# Nanobody substitutions at the interface with a YCII-related protein

The target is a YCII-related domain-containing protein from Lactococcus lactis.

Target sequence: MFLVEINIKETELNKLTETEATMMLEQHRKWFNNYAEKGTFLLVGPFKNSGMSGMIISKNDNIELLQAIISEDVYYPNLAEYSIREFSANIISDKLKNYKGE

Starting nanobody, numbered sequentially rather than by an antibody scheme: QVQLAESGGGLVQAGGSLRLSCAASGRTDSIKALGWFRQAPGKERDFVAGIFVIDDTTYYADSVKGRFTITRDNYKNTLYLQMDSLKPEDTAVYYCKGILGPISTGEPLVVWGQGTLVTVSS

Predicted structure:
Amino acid sequence: MFLVEINIKETELNKLTETEATMMLEQHRKWFNNYAEKGTFLLVGPFKNSGMSGMIISKNDNIELLQAIISEDVYYPNLAEYSIREFSANIISDKLKNYKGE
Amino acid sequence: QVQLAESGGGLVQAGGSLRLSCAASGRTDSIKALGWFRQAPGKERDFVAGIFVIDDTTYYADSVKGRFTITRDNYKNTLYLQMDSLKPEDTAVYYCKGILGPISTGEPLVVWGQGTLVTVSS
Repeated sequence: MFLVEINIKETELNKLTETEATMMLEQHRKWFNNYAEKGTFLLVGPFKNSGMSGMIISKNDNIELLQAIISEDVYYPNLAEYSIREFSANIISDKLKNYKGE
Repeated sequence: QVQLAESGGGLVQAGGSLRLSCAASGRTDSIKALGWFRQAPGKERDFVAGIFVIDDTTYYADSVKGRFTITRDNYKNTLYLQMDSLKPEDTAVYYCKGILGPISTGEPLVVWGQGTLVTVSS
């Protein structure tokens, strides 16, 4: 599995109008919602109290496929910073779905 | 580099129609979004319409919804704005804008065209 962290560069977005920044955020949400619906992104959420940042747990077998998916994000490559770390999901609680939105 | 060039502005009577074009040249594969802005005399540049290259999702300012249609032709690298039911309040210089996804550091995030004047007479 992959952990993806996304840190959106607010200083770069401030160079756009408020309307444009809103539209880009909507496009970003469309991107991760589409991959969540496909089952590629298994967990998506913002970091609390951390600016415009968030994380994705992705199921991909292949880092190159994940990098291609990330390149579709509206903020790629220079409006956000993307970090990718592969990990083994040794334990997954059956209760994880109970915490949606928390 | 990306260059944008607008055309199709002119004088039109209220209720009439006009089509603007914006030709993109240079590294057009770096464009993530294209849009139209307008500036009336003595006012700031305001958003009119935009389109995202990845999926052609479109956005409109409330003041132009239902009257204006943004489209693009990927083969010609050309953005269009079809303006119908024009009002005197639509009188402005119309600018094409690109939001770029640069591959290299130091490349600009935004590129503007030079503008085309639209005058709507009552």

All structures and binding effects described here are computed predictions, not measurements.

## CDR2 and the target helix around Gln27

With p.Phe52Leu, predicted binding weakens relative to the parent, the best design so far and here the starting nanobody. In CDR2, Phe52 lies against target Met23, Met24, Gln27 and Val74. Leucine retains only Met23 and Gln27, suggesting that it is too small to span the helix and the neighboring loop. Binder Thr57 also loses its hydrogen bond to target Lys30.

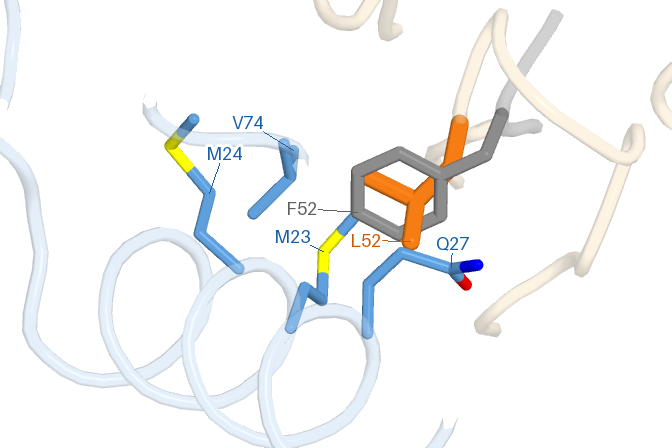
Close-up of p.Phe52Leu, with the old side chain in gray, the new one in orange, and target Met23, Met24, Gln27 and Val74 in blue. These views use one predicted model apiece and draw its polar contacts as dashes; the text counts only contacts that most of the models share.

The binder bearing p.Ile54Trp is predicted to engage the target far less tightly than the parent does. Ile54, also in CDR2, only grazes target Gln27, yet the variant yields no reliable complex. The bulky indole may not fit at this edge of the interface.

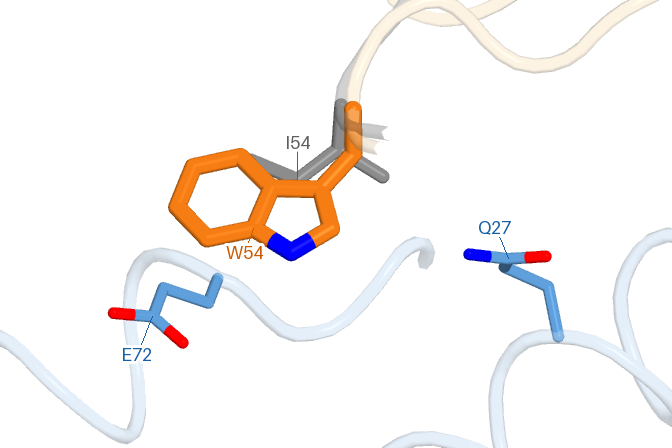
The p.Ile54Trp substitution beside target Gln27 and Glu72.

The predicted outcome for p.Phe52Tyr, compared with the parent, is a large loss. The variant cannot be placed on the target with confidence. Tyrosine adds only a hydroxyl, which may be awkward to accommodate on the largely nonpolar surface that phenylalanine covers.

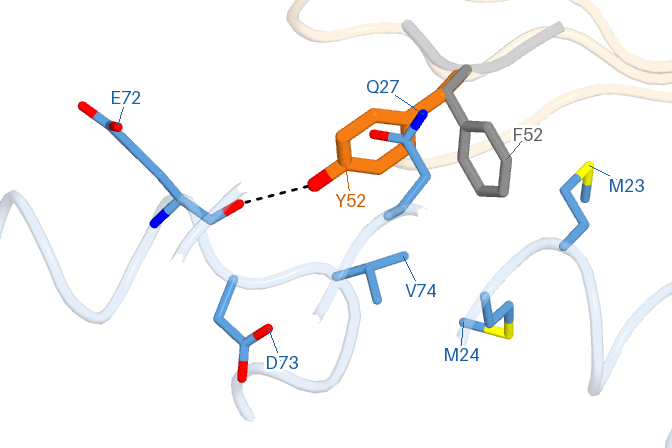
The p.Phe52Tyr substitution with target Met23, Met24, Gln27 and Val74.

With p.Phe52Gln, modelled binding weakens sharply. No dependable binding arrangement emerges, plausibly because a flexible, polar amide is a poor substitute for a ring against the target's methionines and valine. The starting design remains the parent.

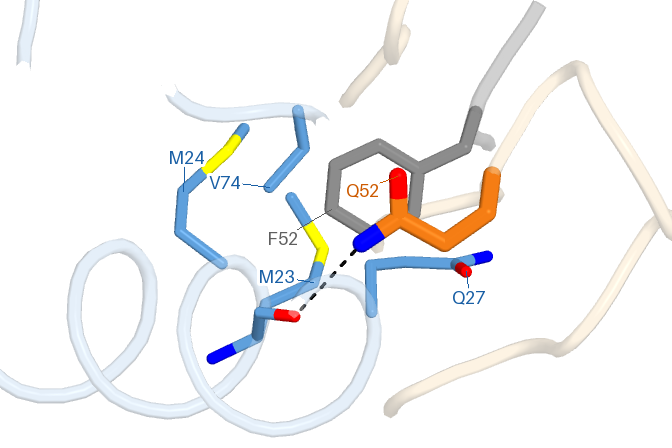
The p.Phe52Gln substitution facing target Met23, Met24, Gln27 and Val74.

## CDR3, CDR1 and CDR2 along the target's loops

The binder bearing p.Leu109Trp is predicted to engage the target more tightly than the parent does. In CDR3, Leu109 contacts target Leu16 and Leu79. Tryptophan keeps these, extends to Glu12 and Asn78, and hydrogen-bonds to Glu12, so its broad ring and NH donor appear to suit this mixed surface. Elsewhere, binder Lys32 gains a hydrogen bond to the target's Ser71 backbone and binder Ile54 meets target Glu72, while binder Ile99 leaves target Leu16. This variant becomes the parent.

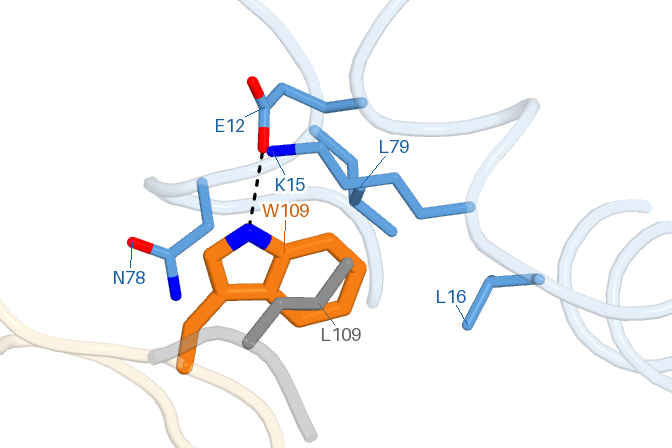
The p.Leu109Trp substitution among target Glu12, Lys15, Leu16, Asn78 and Leu79.

For p.Lys32Tyr with p.Lys97Gln, the computed outcome is a large loss against the parent. Lys32 in CDR1 hydrogen-bonds to the backbone of target Ser71, Asp73 and Tyr76, and Lys97 in CDR3 forms a salt bridge with target Glu20. With both positive charges removed, no credible complex is obtained, and the two effects cannot be separated.

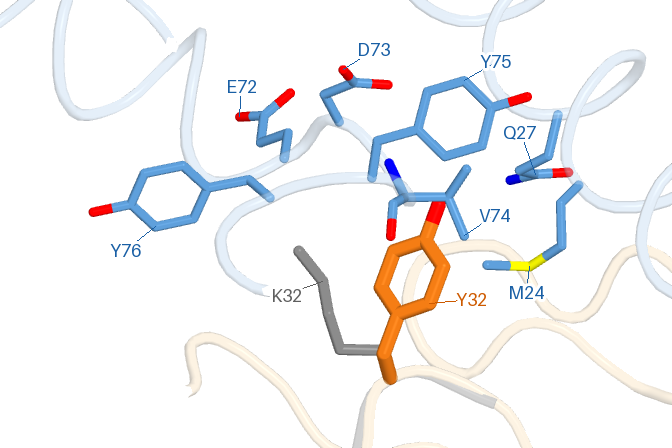
The p.Lys32Tyr substitution, with the variant laid onto the parent's pose, near target Asp73, Val74 and Tyr76.

With p.Phe52Tyr and p.Ile54Pro together, predicted binding weakens. Tyr52 reaches target Gln27 and Val74 but neither methionine, and Pro54 gives up the contact with target Glu72. The hydrogen bond from binder Thr57 to target Lys30 also disappears. Tyrosine can evidently be seated in this background, though with less nonpolar contact than phenylalanine makes.

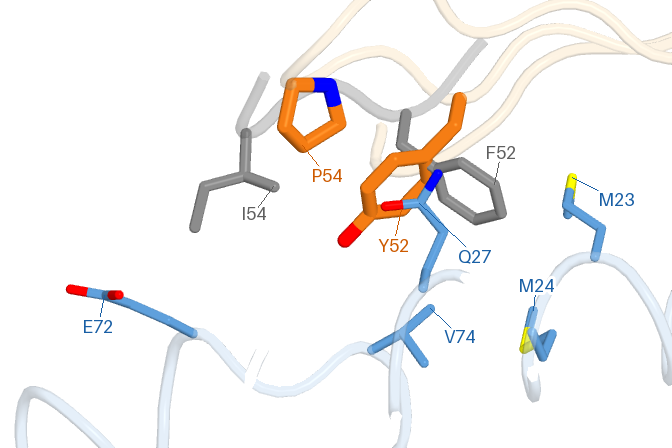
The p.Phe52Tyr and p.Ile54Pro substitutions with target Met23, Met24, Gln27, Glu72 and Val74.

The binder bearing p.Lys32Gln is expected to engage the target far less tightly than the parent does. This change alone leaves the binding mode unresolved. Lysine's long, charged side chain probably suits the backbone carbonyls where the target's helix runs into the Asp73 loop, in a way that neutral glutamine or tyrosine cannot match.

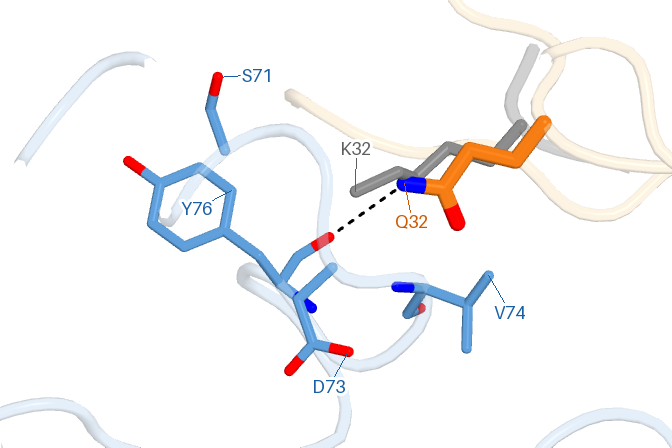
The p.Lys32Gln substitution beside target Ser71, Asp73, Val74 and Tyr76.

The predicted outcome for p.Pro102Thr with p.Val110Leu, both in CDR3, is a gain over the parent. Thr102 only brushes target Pro77, on which proline rested, whereas Leu110 reaches target Leu16 from a position that had no stable contact. Binder Trp109 adds target Lys15, and binder Lys32 adds target Val74. Fuller nonpolar coverage of Leu16 is a plausible cause, but neither substitution is tested alone. Both are carried forward.

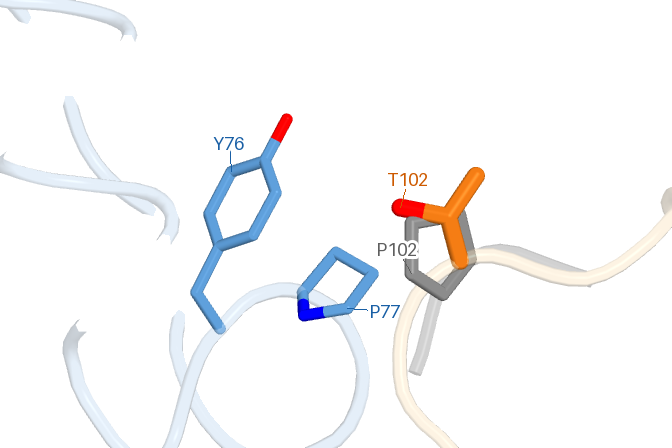
The p.Pro102Thr substitution near target Tyr76 and Pro77.

With p.Ser30Ile, predicted binding holds steady. Neither side chain at this CDR1 position makes lasting contact with the target, so the added hydrophobic bulk apparently has nothing to cover. Binder Lys32 loses its contact with target Val74 at no evident cost, and the parent is retained.

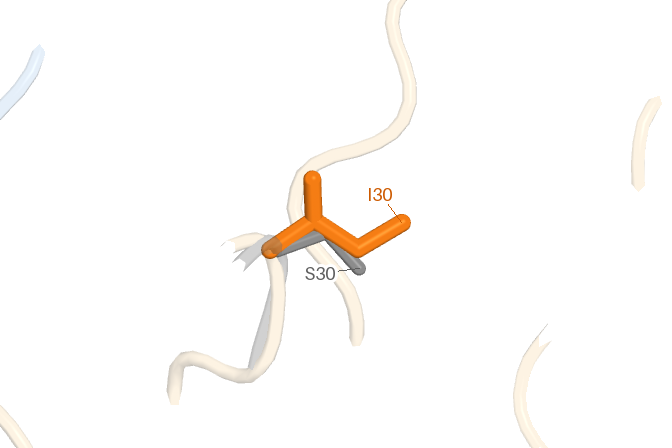
The p.Ser30Ile substitution, with no target residue close enough to be drawn.

## The CDR2 and CDR3 contact patches

The binder bearing p.Phe52Ile and p.Ile54Phe is predicted to engage the target less tightly than the parent does. Ile52 keeps target Gln27 but loses Met23, Met24 and Val74, while Phe54 merely skims target Glu72. A ring at position 54 does not seem to make up for one removed from 52, although the individual contributions are unknown.

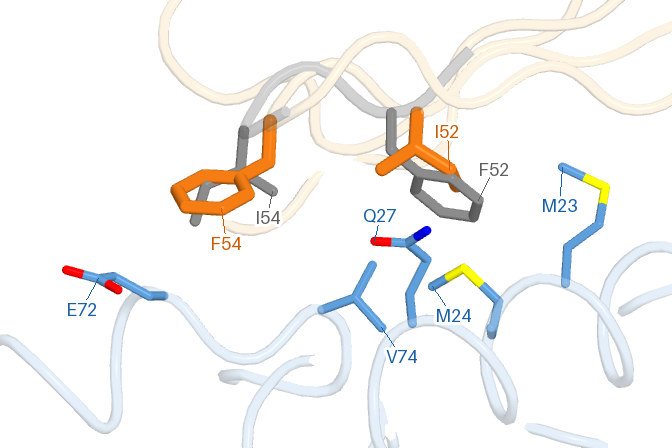
The p.Phe52Ile and p.Ile54Phe substitutions with target Met23, Met24, Gln27, Glu72 and Val74.

For p.Phe52Gln, now made in the current parent, the modelled outcome is a large loss. Again no trustworthy complex forms, so the remodelled CDR3 appears unable to compensate for a polar residue facing the target's methionines.

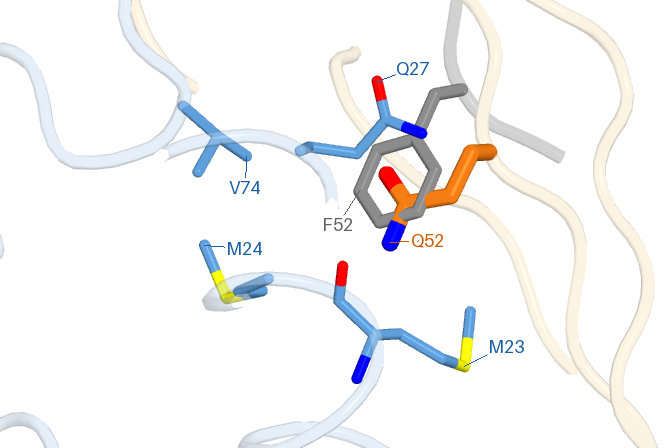
The p.Phe52Gln substitution near target Met23, Met24, Gln27 and Val74.

With p.Trp109Thr, predicted binding weakens. Threonine still hydrogen-bonds to target Glu12 but loses the ring's packing against Glu12, Lys15, Leu16, Asn78 and Leu79. Binder Lys32 also loses its bond to the target's Asp73 backbone, and new contacts elsewhere do not compensate. Taken with the leucine comparison, this suggests that tryptophan's advantage depends on the area it covers, beyond the hydrogen bond alone.

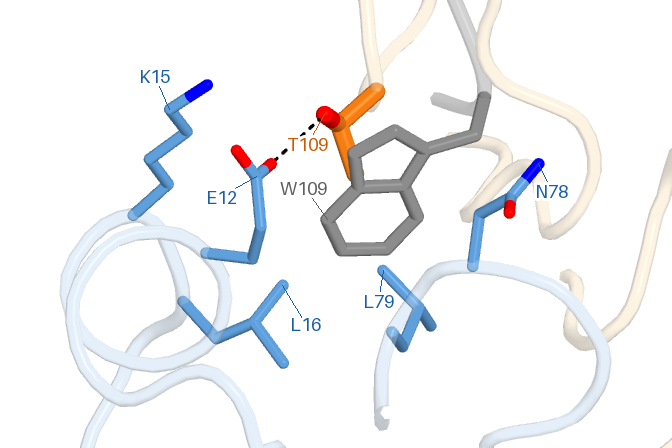
The p.Trp109Thr substitution among target Glu12, Lys15, Leu16, Asn78 and Leu79.

The binder bearing p.Phe52Ser and p.Lys97Ile is expected to engage the target far less tightly than the parent does. The pair removes both the ring on the target's methionines and the charge opposite target Glu20, and the variant finds no well-defined placement. Because other changes at position 52 are damaging by themselves, this does not establish how much Lys97 contributes.

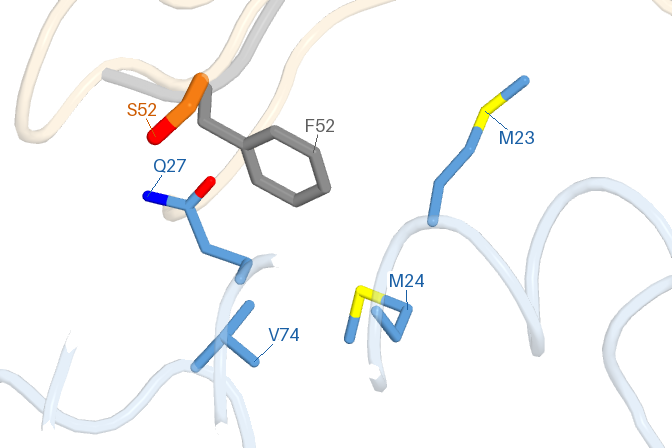
The p.Phe52Ser substitution, with the variant laid onto the parent's pose, beside target Met23, Met24, Gln27 and Val74.

The computed outcome for p.Ile103Pro is a gain over the parent. Ile103 in CDR3 has no persistent contact, and proline touches target Pro77 only lightly. Framework Phe37 of the binder gains target Thr17, but other contacts lapse, including binder Phe47 with target Met23 and binder Tyr59 with target Glu26. The contacts do not explain the gain; proline may stiffen the loop in a useful shape. This variant becomes the parent.

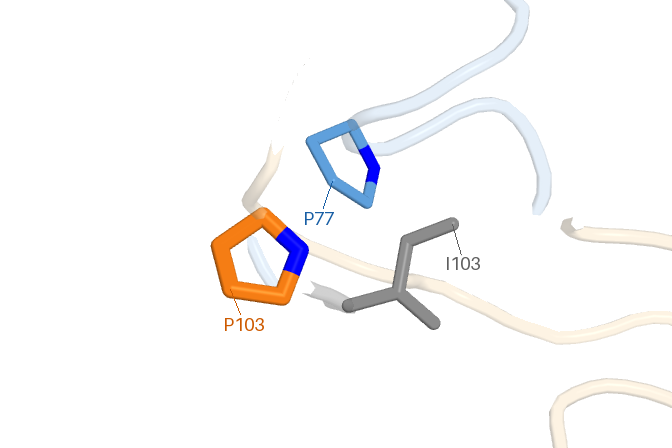
The p.Ile103Pro substitution near target Pro77, with the previous binder laid onto the new pose.

## CDR2 and CDR1 around target Met24 to Lys30

With p.Asp55Glu, predicted binding weakens. Asp55 in CDR2 both hydrogen-bonds to target Gln27 and forms a salt bridge with target Lys30, whereas glutamate keeps only the salt bridge. The extra methylene probably carries the carboxylate beyond the spot where it can serve both partners. New hydrogen bonds from binder Tyr59 to target Glu26 and Gln27 do not offset the change.

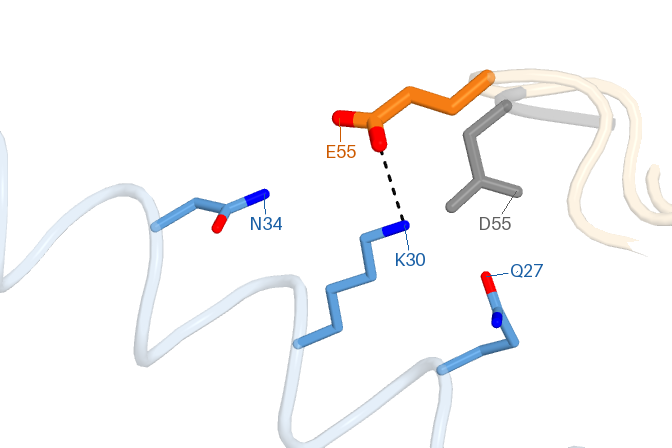
The p.Asp55Glu substitution with target Gln27, Lys30 and Asn34.

The binder bearing p.Phe52Leu, in this later background, is predicted to engage the target far less tightly than the parent does. Leucine once more holds target Met23 and Gln27 while losing Met24 and Val74. The repeated pattern suggests that hydrophobicity is insufficient here without the ring's reach.

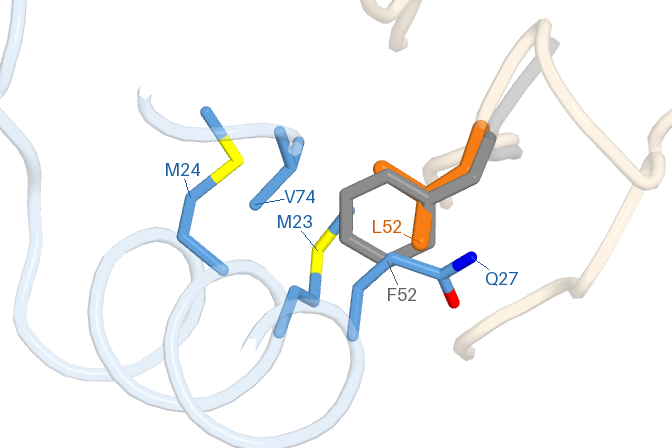
The p.Phe52Leu substitution against target Met23, Met24, Gln27 and Val74.

The predicted outcome for p.Ala33Val, relative to the parent, is essentially no change. Ala33 in CDR1 has no regular contact, and valine comes just within reach of target Met24 and Val74, apparently too lightly to matter. The parent is kept.

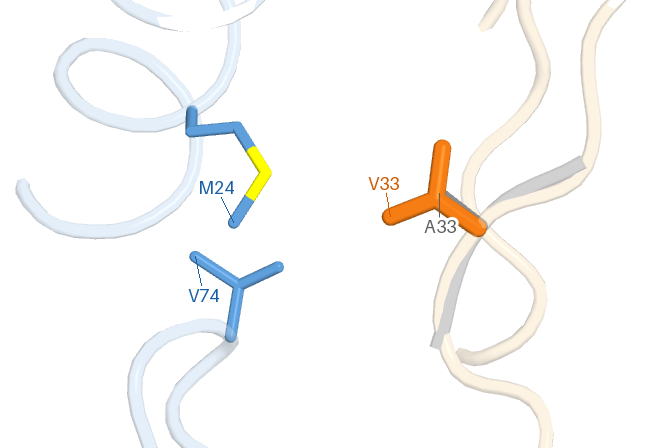
The p.Ala33Val substitution near target Met24 and Val74.

## The complete interface

The best design carries p.Pro102Thr, p.Ile103Pro, p.Leu109Trp and p.Val110Leu, all in CDR3. Its interface is modelled with confidence, and it is predicted to bind far better than the starting nanobody.

Final sequence: QVQLAESGGGLVQAGGSLRLSCAASGRTDSIKALGWFRQAPGKERDFVAGIFVIDDTTYYADSVKGRFTITRDNYKNTLYLQMDSLKPEDTAVYYCKGILGTPSTGEPWLVWGQGTLVTVSS

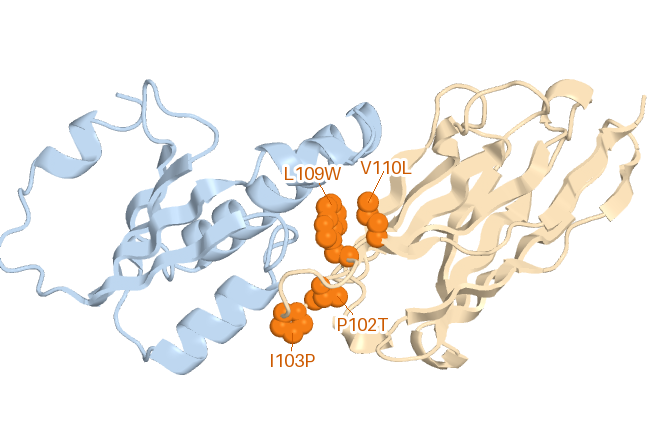
The whole final complex, with the target in pale blue, the binder in pale orange, and side chains that differ from the start as orange spheres.

The predictions favor a binder that covers two largely nonpolar patches with rings. Phenylalanine at position 52 spans target Met23, Met24, Gln27 and Val74, and tryptophan at 109 covers target Leu16, Leu79 and their neighbors while hydrogen-bonding to Glu12. Proline is favored at binder position 103. Thr102, which hydrogen-bonds to target Asn78 in the final model, and Leu110, which lies on target Leu16, are supported only as a pair.

Among polar contacts, the predictions favor lysine at binder position 32 for the backbone of target Ser71, Asp73 and Tyr76, and aspartate at 55 for target Gln27 and Lys30. Binder Lys97 pairs with target Glu20 and is reasonable to keep, although it is never changed alone. The changes to avoid are aliphatic or polar replacements at 52, including tyrosine, as well as tryptophan at 54, a neutral residue at 32, a longer acid at 55 and a smaller side chain at 109. The larger hydrophobic residues tried at 30 and 33 offer no predicted benefit.